Scientist: Which surface of the Bacillota sporulation protein YqfC does this antibody Fv cover? Here are the sequences, numbered sequentially along each chain.

Target: MGDIMLKDLRTYILENEFKINILIGKIDIVNYIEIDHFDDTKIMVRYEKGLVVIKGENLTISKLLNDELLILGKIKSFEFK

Starting design: VH: QVQLVQSGAEVKKPGSSVKVSCKASGGTFSRTIVSWVRQAPGQGLEWMGWILTVSGDTNYAQKFQGRVIITADESSNTAYMELNSLKSEDTAVYYCAKGPSGGSGGYSLSEALLLGIWGQGTMVTVSS VL: DIVLTQTPLSLPVSLGDQASISCRSSQSLLNSNGNIYLHWYLQKPGQSPKLLIYKGSNRFSGVPDRFSGSGSGTDFTLKISRVEAEDLGVYFCSQSRLFDPVTFGAGTKLELK

Colleague: Mainly two stretches of target strand and their adjoining loops. One runs from Tyr32 to Asp40 and is rich in acidic side chains. The other runs from Leu59 to Asp67 and includes the hydrophobic Ile61 and Leu64. None of these designs has been made or assayed, so every structure and outcome is computed.

Scientist: What does heavy-chain L52Q do to the starting design?

Colleague: Predicted affinity is lower. Leu52, in CDR-H2, rests against target Ile61. The model cannot place the variant reliably, so its contacts are unknown, but a polar amide is probably a poor partner for that hydrocarbon side chain.

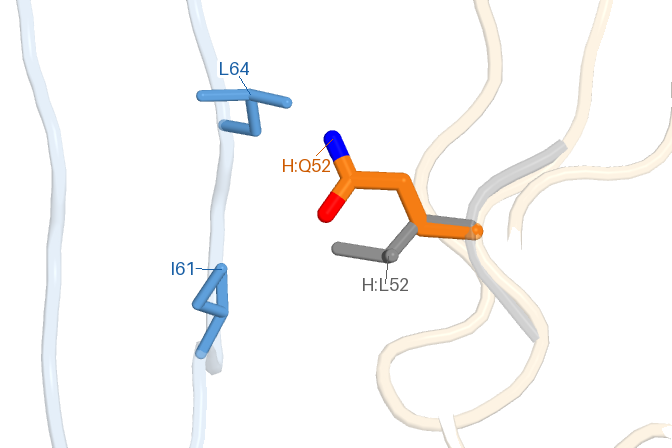
Heavy-chain L52Q overlaid on the earlier pose near target Ile61 and Leu64, with the old side chain gray, the new one orange and target residues blue. Each close-up shows one of several predicted models, with close polar atoms joined by dashes; only those that persist from model to model count as bonds in the text.

Scientist: And heavy-chain R31D?

Colleague: It is less likely to bind, by the model. Arg31, in CDR-H1, lies against target Asp40 and hydrogen-bonds to the backbone of target Leu59. No dependable pose emerges for the variant. I infer that aspartate gives up that bond while bringing negative charge near another carboxylate.

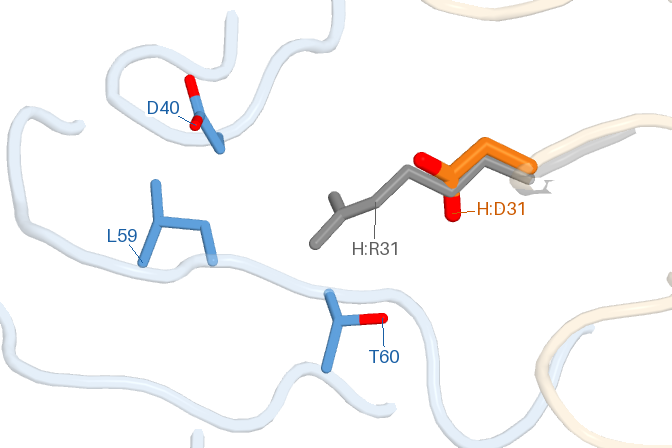
Heavy-chain R31D overlaid on the earlier pose, with target Asp40, Leu59 and Thr60.

Scientist: How about heavy-chain R31E?

Colleague: That replacement is predicted to destabilize the complex, again with no trustworthy pose. Glutamate reaches farther than aspartate, but neither has arginine's hydrogen-bond donors. Together they suggest that an acid is unwelcome beside target Asp40.

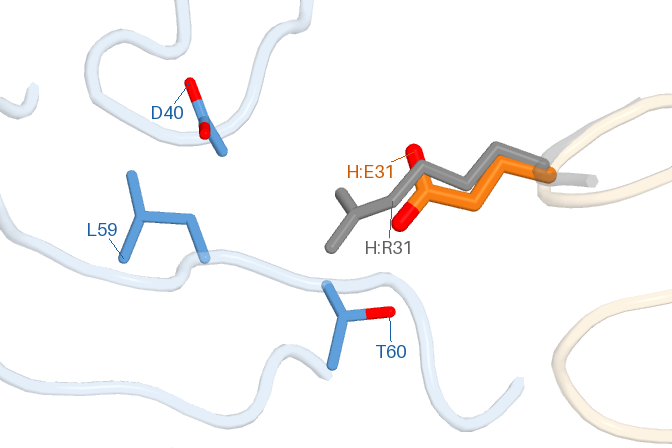
Heavy-chain R31E overlaid on the earlier pose, with target Asp40, Leu59 and Thr60.

Scientist: What happens with heavy-chain S110V?

Colleague: The modelled interaction gets weaker. Ser110, in CDR-H3, hydrogen-bonds to target Glu34. The variant's placement is uncertain, but valine has no hydroxyl to offer the carboxylate, which may account for the loss.

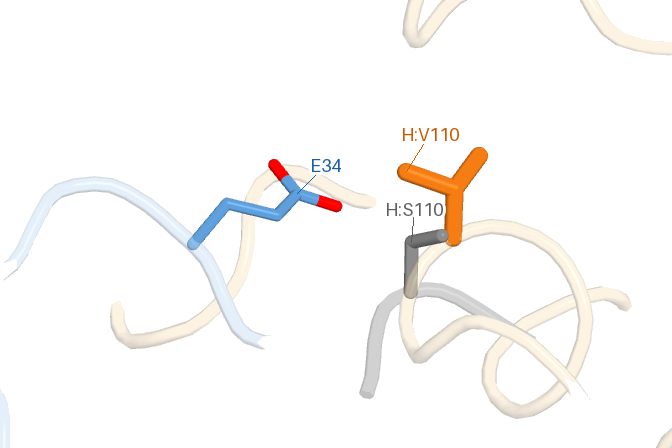
Heavy-chain S110V, shown with target Glu34.

Scientist: How does heavy-chain S108R fare?

Colleague: The model makes it less likely to bind. Ser108, also in CDR-H3, sits against target Asp36. Arginine might seem a natural partner for an acid, yet the model settles on no clear arrangement. Perhaps the long side chain lacks room where the loop meets the target strand.

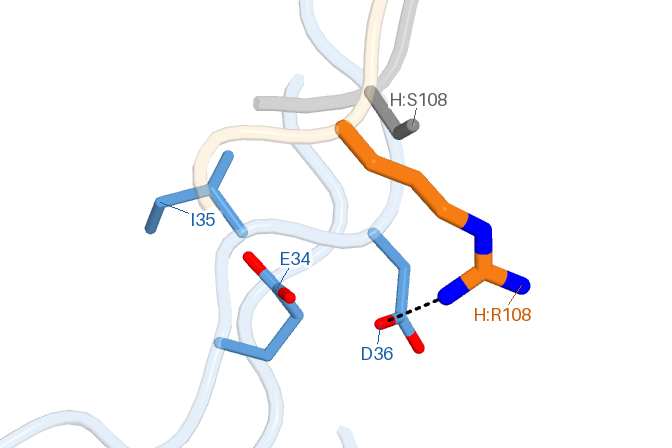
Heavy-chain S108R, shown with target Glu34, Ile35 and Asp36.

Scientist: What about light-chain Y37F?

Colleague: Predicted affinity falls. Tyr37, in CDR-L1, gives target Glu34 another hydrogen bond in the starting design. Phenylalanine keeps the ring and drops only the hydroxyl, so that group probably matters, though the variant's pose is too uncertain to confirm it.

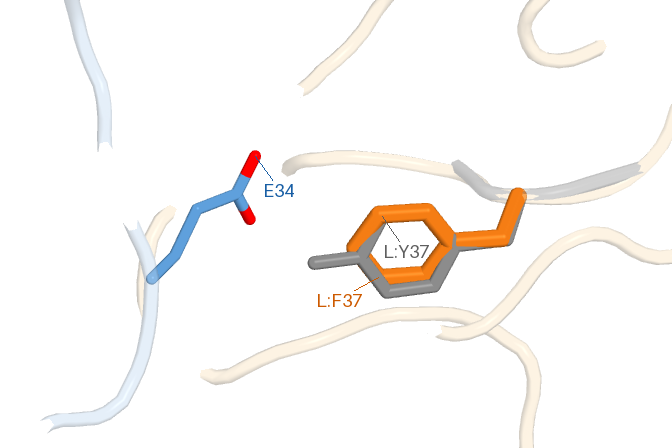
Light-chain Y37F overlaid on the earlier pose, with target Glu34.

Scientist: And light-chain Y37W?

Colleague: Here the modelled interaction weakens, and the binding geometry is unresolved. Tryptophan can donate a hydrogen bond, but from a different place on a larger ring. Neither aromatic replacement seems to reproduce what tyrosine offers target Glu34.

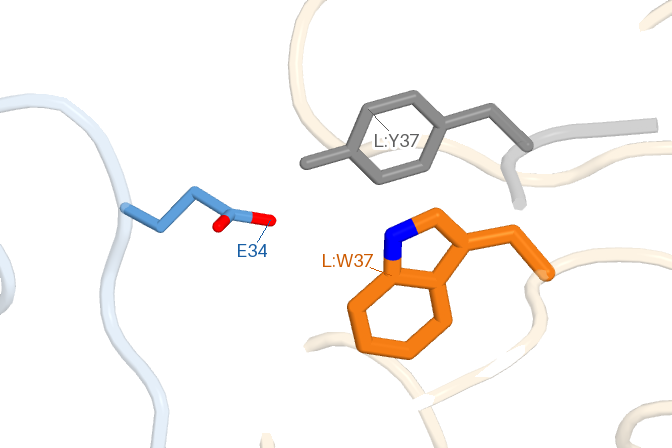
Light-chain Y37W, shown with target Glu34.

Scientist: What comes of heavy-chain L109Y?

Colleague: It is expected to destabilize the complex. Leu109, in CDR-H3, forms a backbone-to-backbone hydrogen bond with target Ile35 and nestles against target Ile35 and Leu64, linking the two stretches. The variant has no reliable pose. A bulky, rigid ring with a polar tip may fit that hydrophobic spot badly.

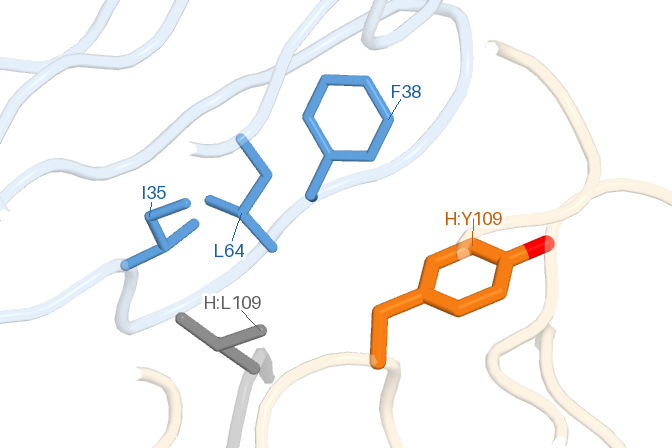
Heavy-chain L109Y overlaid on the earlier pose, with target Ile35, Phe38 and Leu64.

Scientist: What does heavy-chain S108T give?

Colleague: Lower predicted affinity. Threonine keeps the hydroxyl and adds just a methyl group beside target Asp36, yet the model cannot position the binder with confidence. Heavy-chain Tyr107 and Leu109, on either side, both pair with the target backbone, so even a small branch might disturb the fit.

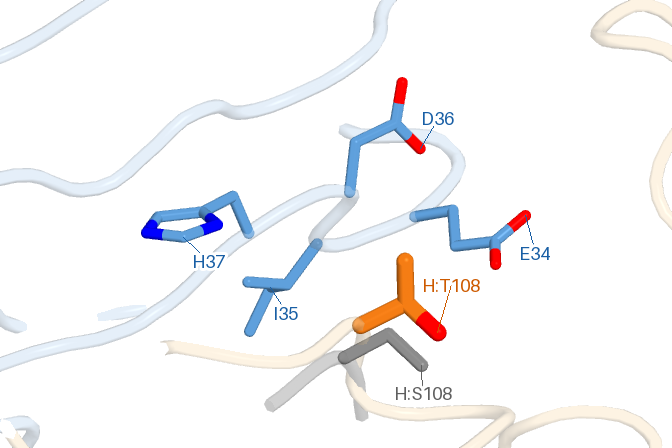
Heavy-chain S108T, shown with target Glu34, Ile35, Asp36 and His37.

Scientist: How about light-chain F99S?

Colleague: By the model, binding becomes less likely. Phe99, in CDR-L3, lies across target Tyr32, Asn66 and Asp67. There is no firm pose to inspect, but serine is presumably too small to cover that surface. The starting design remains the running best.

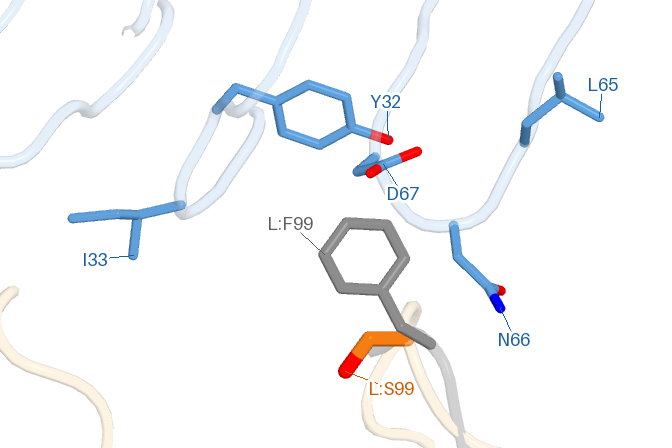
Light-chain F99S, shown with target Tyr32, Ile33, Leu65, Asn66 and Asp67.

Scientist: And light-chain D100V?

Colleague: Predicted affinity is much higher, and this variant becomes the running best. Asp100, in CDR-L3, has no stable contact with the target. Val100 presses against target Asn66 and hydrogen-bonds to it through its own backbone. Removing a negative charge near an acidic surface may help the loop settle there.

The effects spread. Heavy-chain Asp57 gains a salt bridge with target Lys63 and contact with target Ser62. Heavy-chain Ser55 trades its packing on target Ser62 for a hydrogen bond to the backbone of target Ile61. Light-chain Leu98 leaves target Glu34, and light-chain Phe99 leaves target Tyr32. The benefit may come partly from this wider shift.

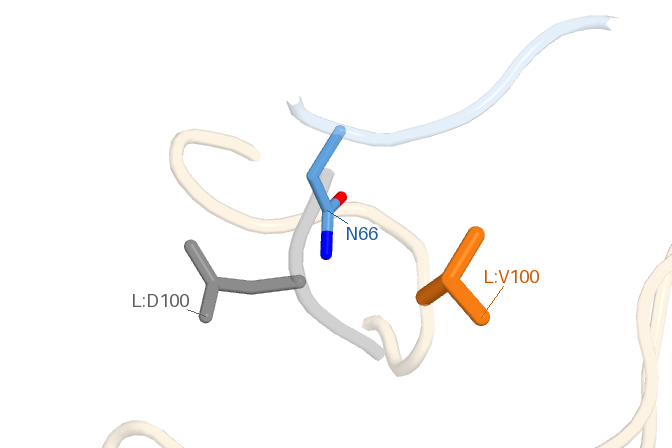
Light-chain D100V beside target Asn66, with the old binder overlaid on the new pose.

Scientist: With that carried forward, what does heavy-chain S110R do?

Colleague: The modelled interaction is weaker than in the running best. Ser110 bonds to target Glu34 through both backbone and side chain, whereas arginine lies against it and forms a salt bridge. Light-chain Tyr37 picks up a hydrogen bond to that glutamate, and heavy-chain Val54 and Leu109 reach target Phe38.

However, heavy-chain Leu109 loses its backbone bond to target Ile35 and its contact with target Leu64, and heavy-chain Ser108 comes off target Asp36. The salt bridge apparently costs the loop its close fit. Given the valine result too, this position seems to favor a small hydroxyl side chain.

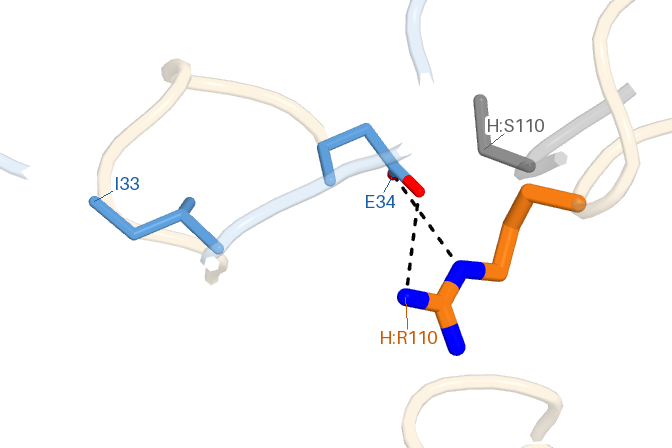
Heavy-chain S110R, shown with target Ile33 and Glu34.

Scientist: What about heavy-chain D57P?

Colleague: It is predicted to stabilize the complex, and it joins light-chain D100V in the running best. Asp57, in CDR-H2, touches target Ser62 and Lys63, forms the salt bridge with that lysine, and hydrogen-bonds to the backbone of target Leu64. Proline gives up both polar bonds and packs against all three residues.

Heavy-chain Leu52 gains contact with target Phe38 while heavy-chain Tyr107 stops packing there, and heavy-chain Ser55 and Thr58 lose hydrogen bonds to target Ile61 and Lys63. The contacts alone do not explain the gain. Proline may stiffen the loop in a useful shape, and a salt bridge exposed to water is often worth little.

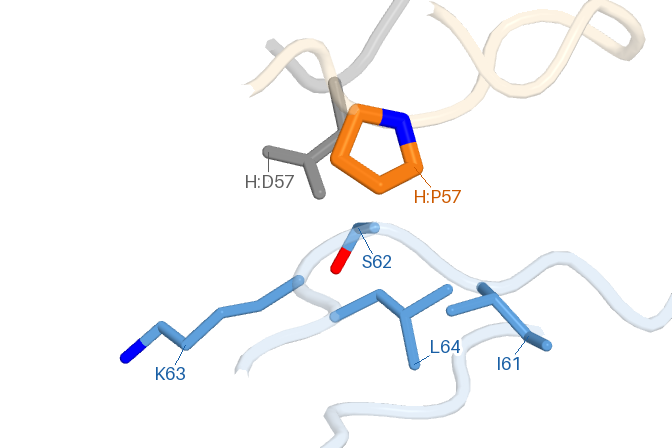
Heavy-chain D57P, shown with target Ile61, Ser62, Lys63 and Leu64.

Scientist: How does heavy-chain G106N compare?

Colleague: Predicted affinity is essentially unchanged, and the replacement is not kept. Gly106, in CDR-H3, only grazes target His37, and asparagine finds no lasting partner. The position seems to tolerate this side chain without using it.

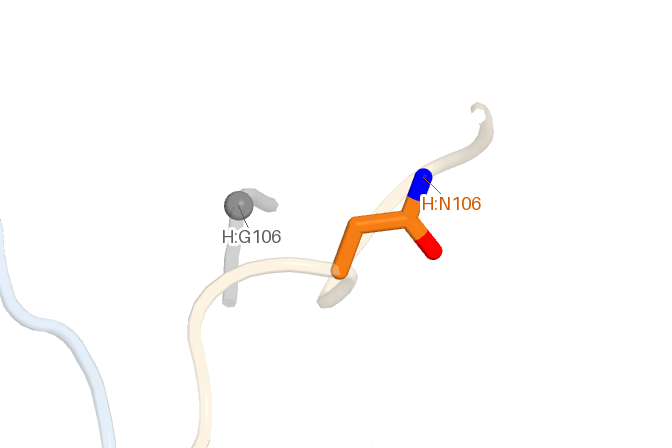
Heavy-chain G106N, with the old binder overlaid on the new pose and no target residue close enough to draw.

Scientist: And heavy-chain S108W?

Colleague: It is far less likely to bind, by the model. Tryptophan still touches target Asp36, as serine does, but contacts elsewhere disappear. Heavy-chain Asn59 loses its hydrogen bond to the backbone of target Leu64, heavy-chain Ala112 leaves target Phe38, and light-chain Leu98 leaves target Asn66. The big ring probably shifts the binder out of place, which fits the results for arginine and threonine.

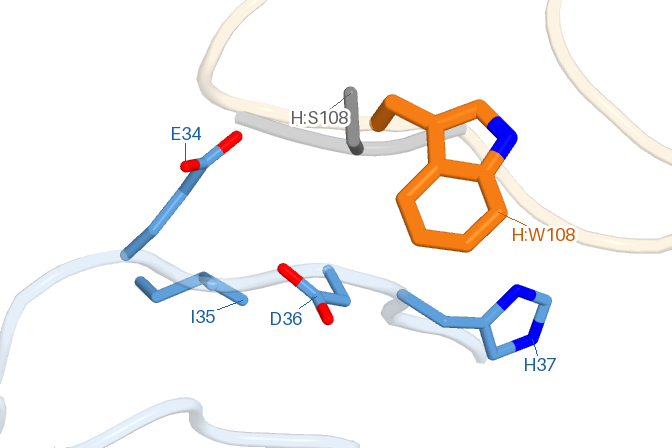
Heavy-chain S108W, shown with target Glu34, Ile35, Asp36 and His37.

Scientist: Which design is best overall?

Colleague: The one with light-chain D100V+heavy-chain D57P. Its predicted affinity is much higher than the starting design's, and the model is confident of its interface.

Final design: VH: QVQLVQSGAEVKKPGSSVKVSCKASGGTFSRTIVSWVRQAPGQGLEWMGWILTVSGPTNYAQKFQGRVIITADESSNTAYMELNSLKSEDTAVYYCAKGPSGGSGGYSLSEALLLGIWGQGTMVTVSS VL: DIVLTQTPLSLPVSLGDQASISCRSSQSLLNSNGNIYLHWYLQKPGQSPKLLIYKGSNRFSGVPDRFSGSGSGTDFTLKISRVEAEDLGVYFCSQSRLFVPVTFGAGTKLELK

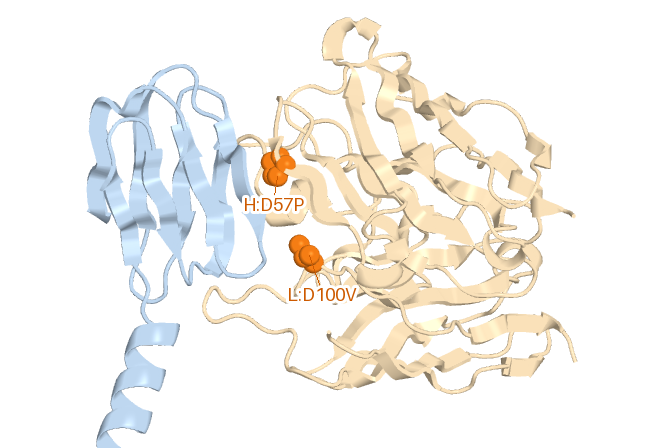
The whole final complex, with the target pale blue, the binder pale orange and the side chains that differ from the start as orange spheres.

Scientist: So what does this target want from a binder?

Colleague: The predictions favor a CDR-H3 lying close along the acidic strand, with heavy-chain Tyr107 and Leu109 bonded backbone to backbone with target Phe38 and Ile35. That fit prefers serine at heavy-chain positions 108 and 110, facing target Asp36 and Glu34, and leucine at 109, reaching target Leu64.

On the other stretch, they favor largely nonpolar partners: heavy-chain Leu52 against target Ile61, heavy-chain Pro57 along target Ser62 to Leu64, and light-chain Phe99 and Val100 at target Asn66. Heavy-chain Arg31 suits target Asp39 and Asp40. Light-chain Tyr37 is preferred to the other aromatics tried, although its bond to target Glu34 is not a steady feature of the final interface.

They argue against acids at heavy-chain 31 and light-chain 100, polar replacements for the hydrophobic contacts, and extra bulk at heavy-chain 108 to 110, even when it brings a complementary charge.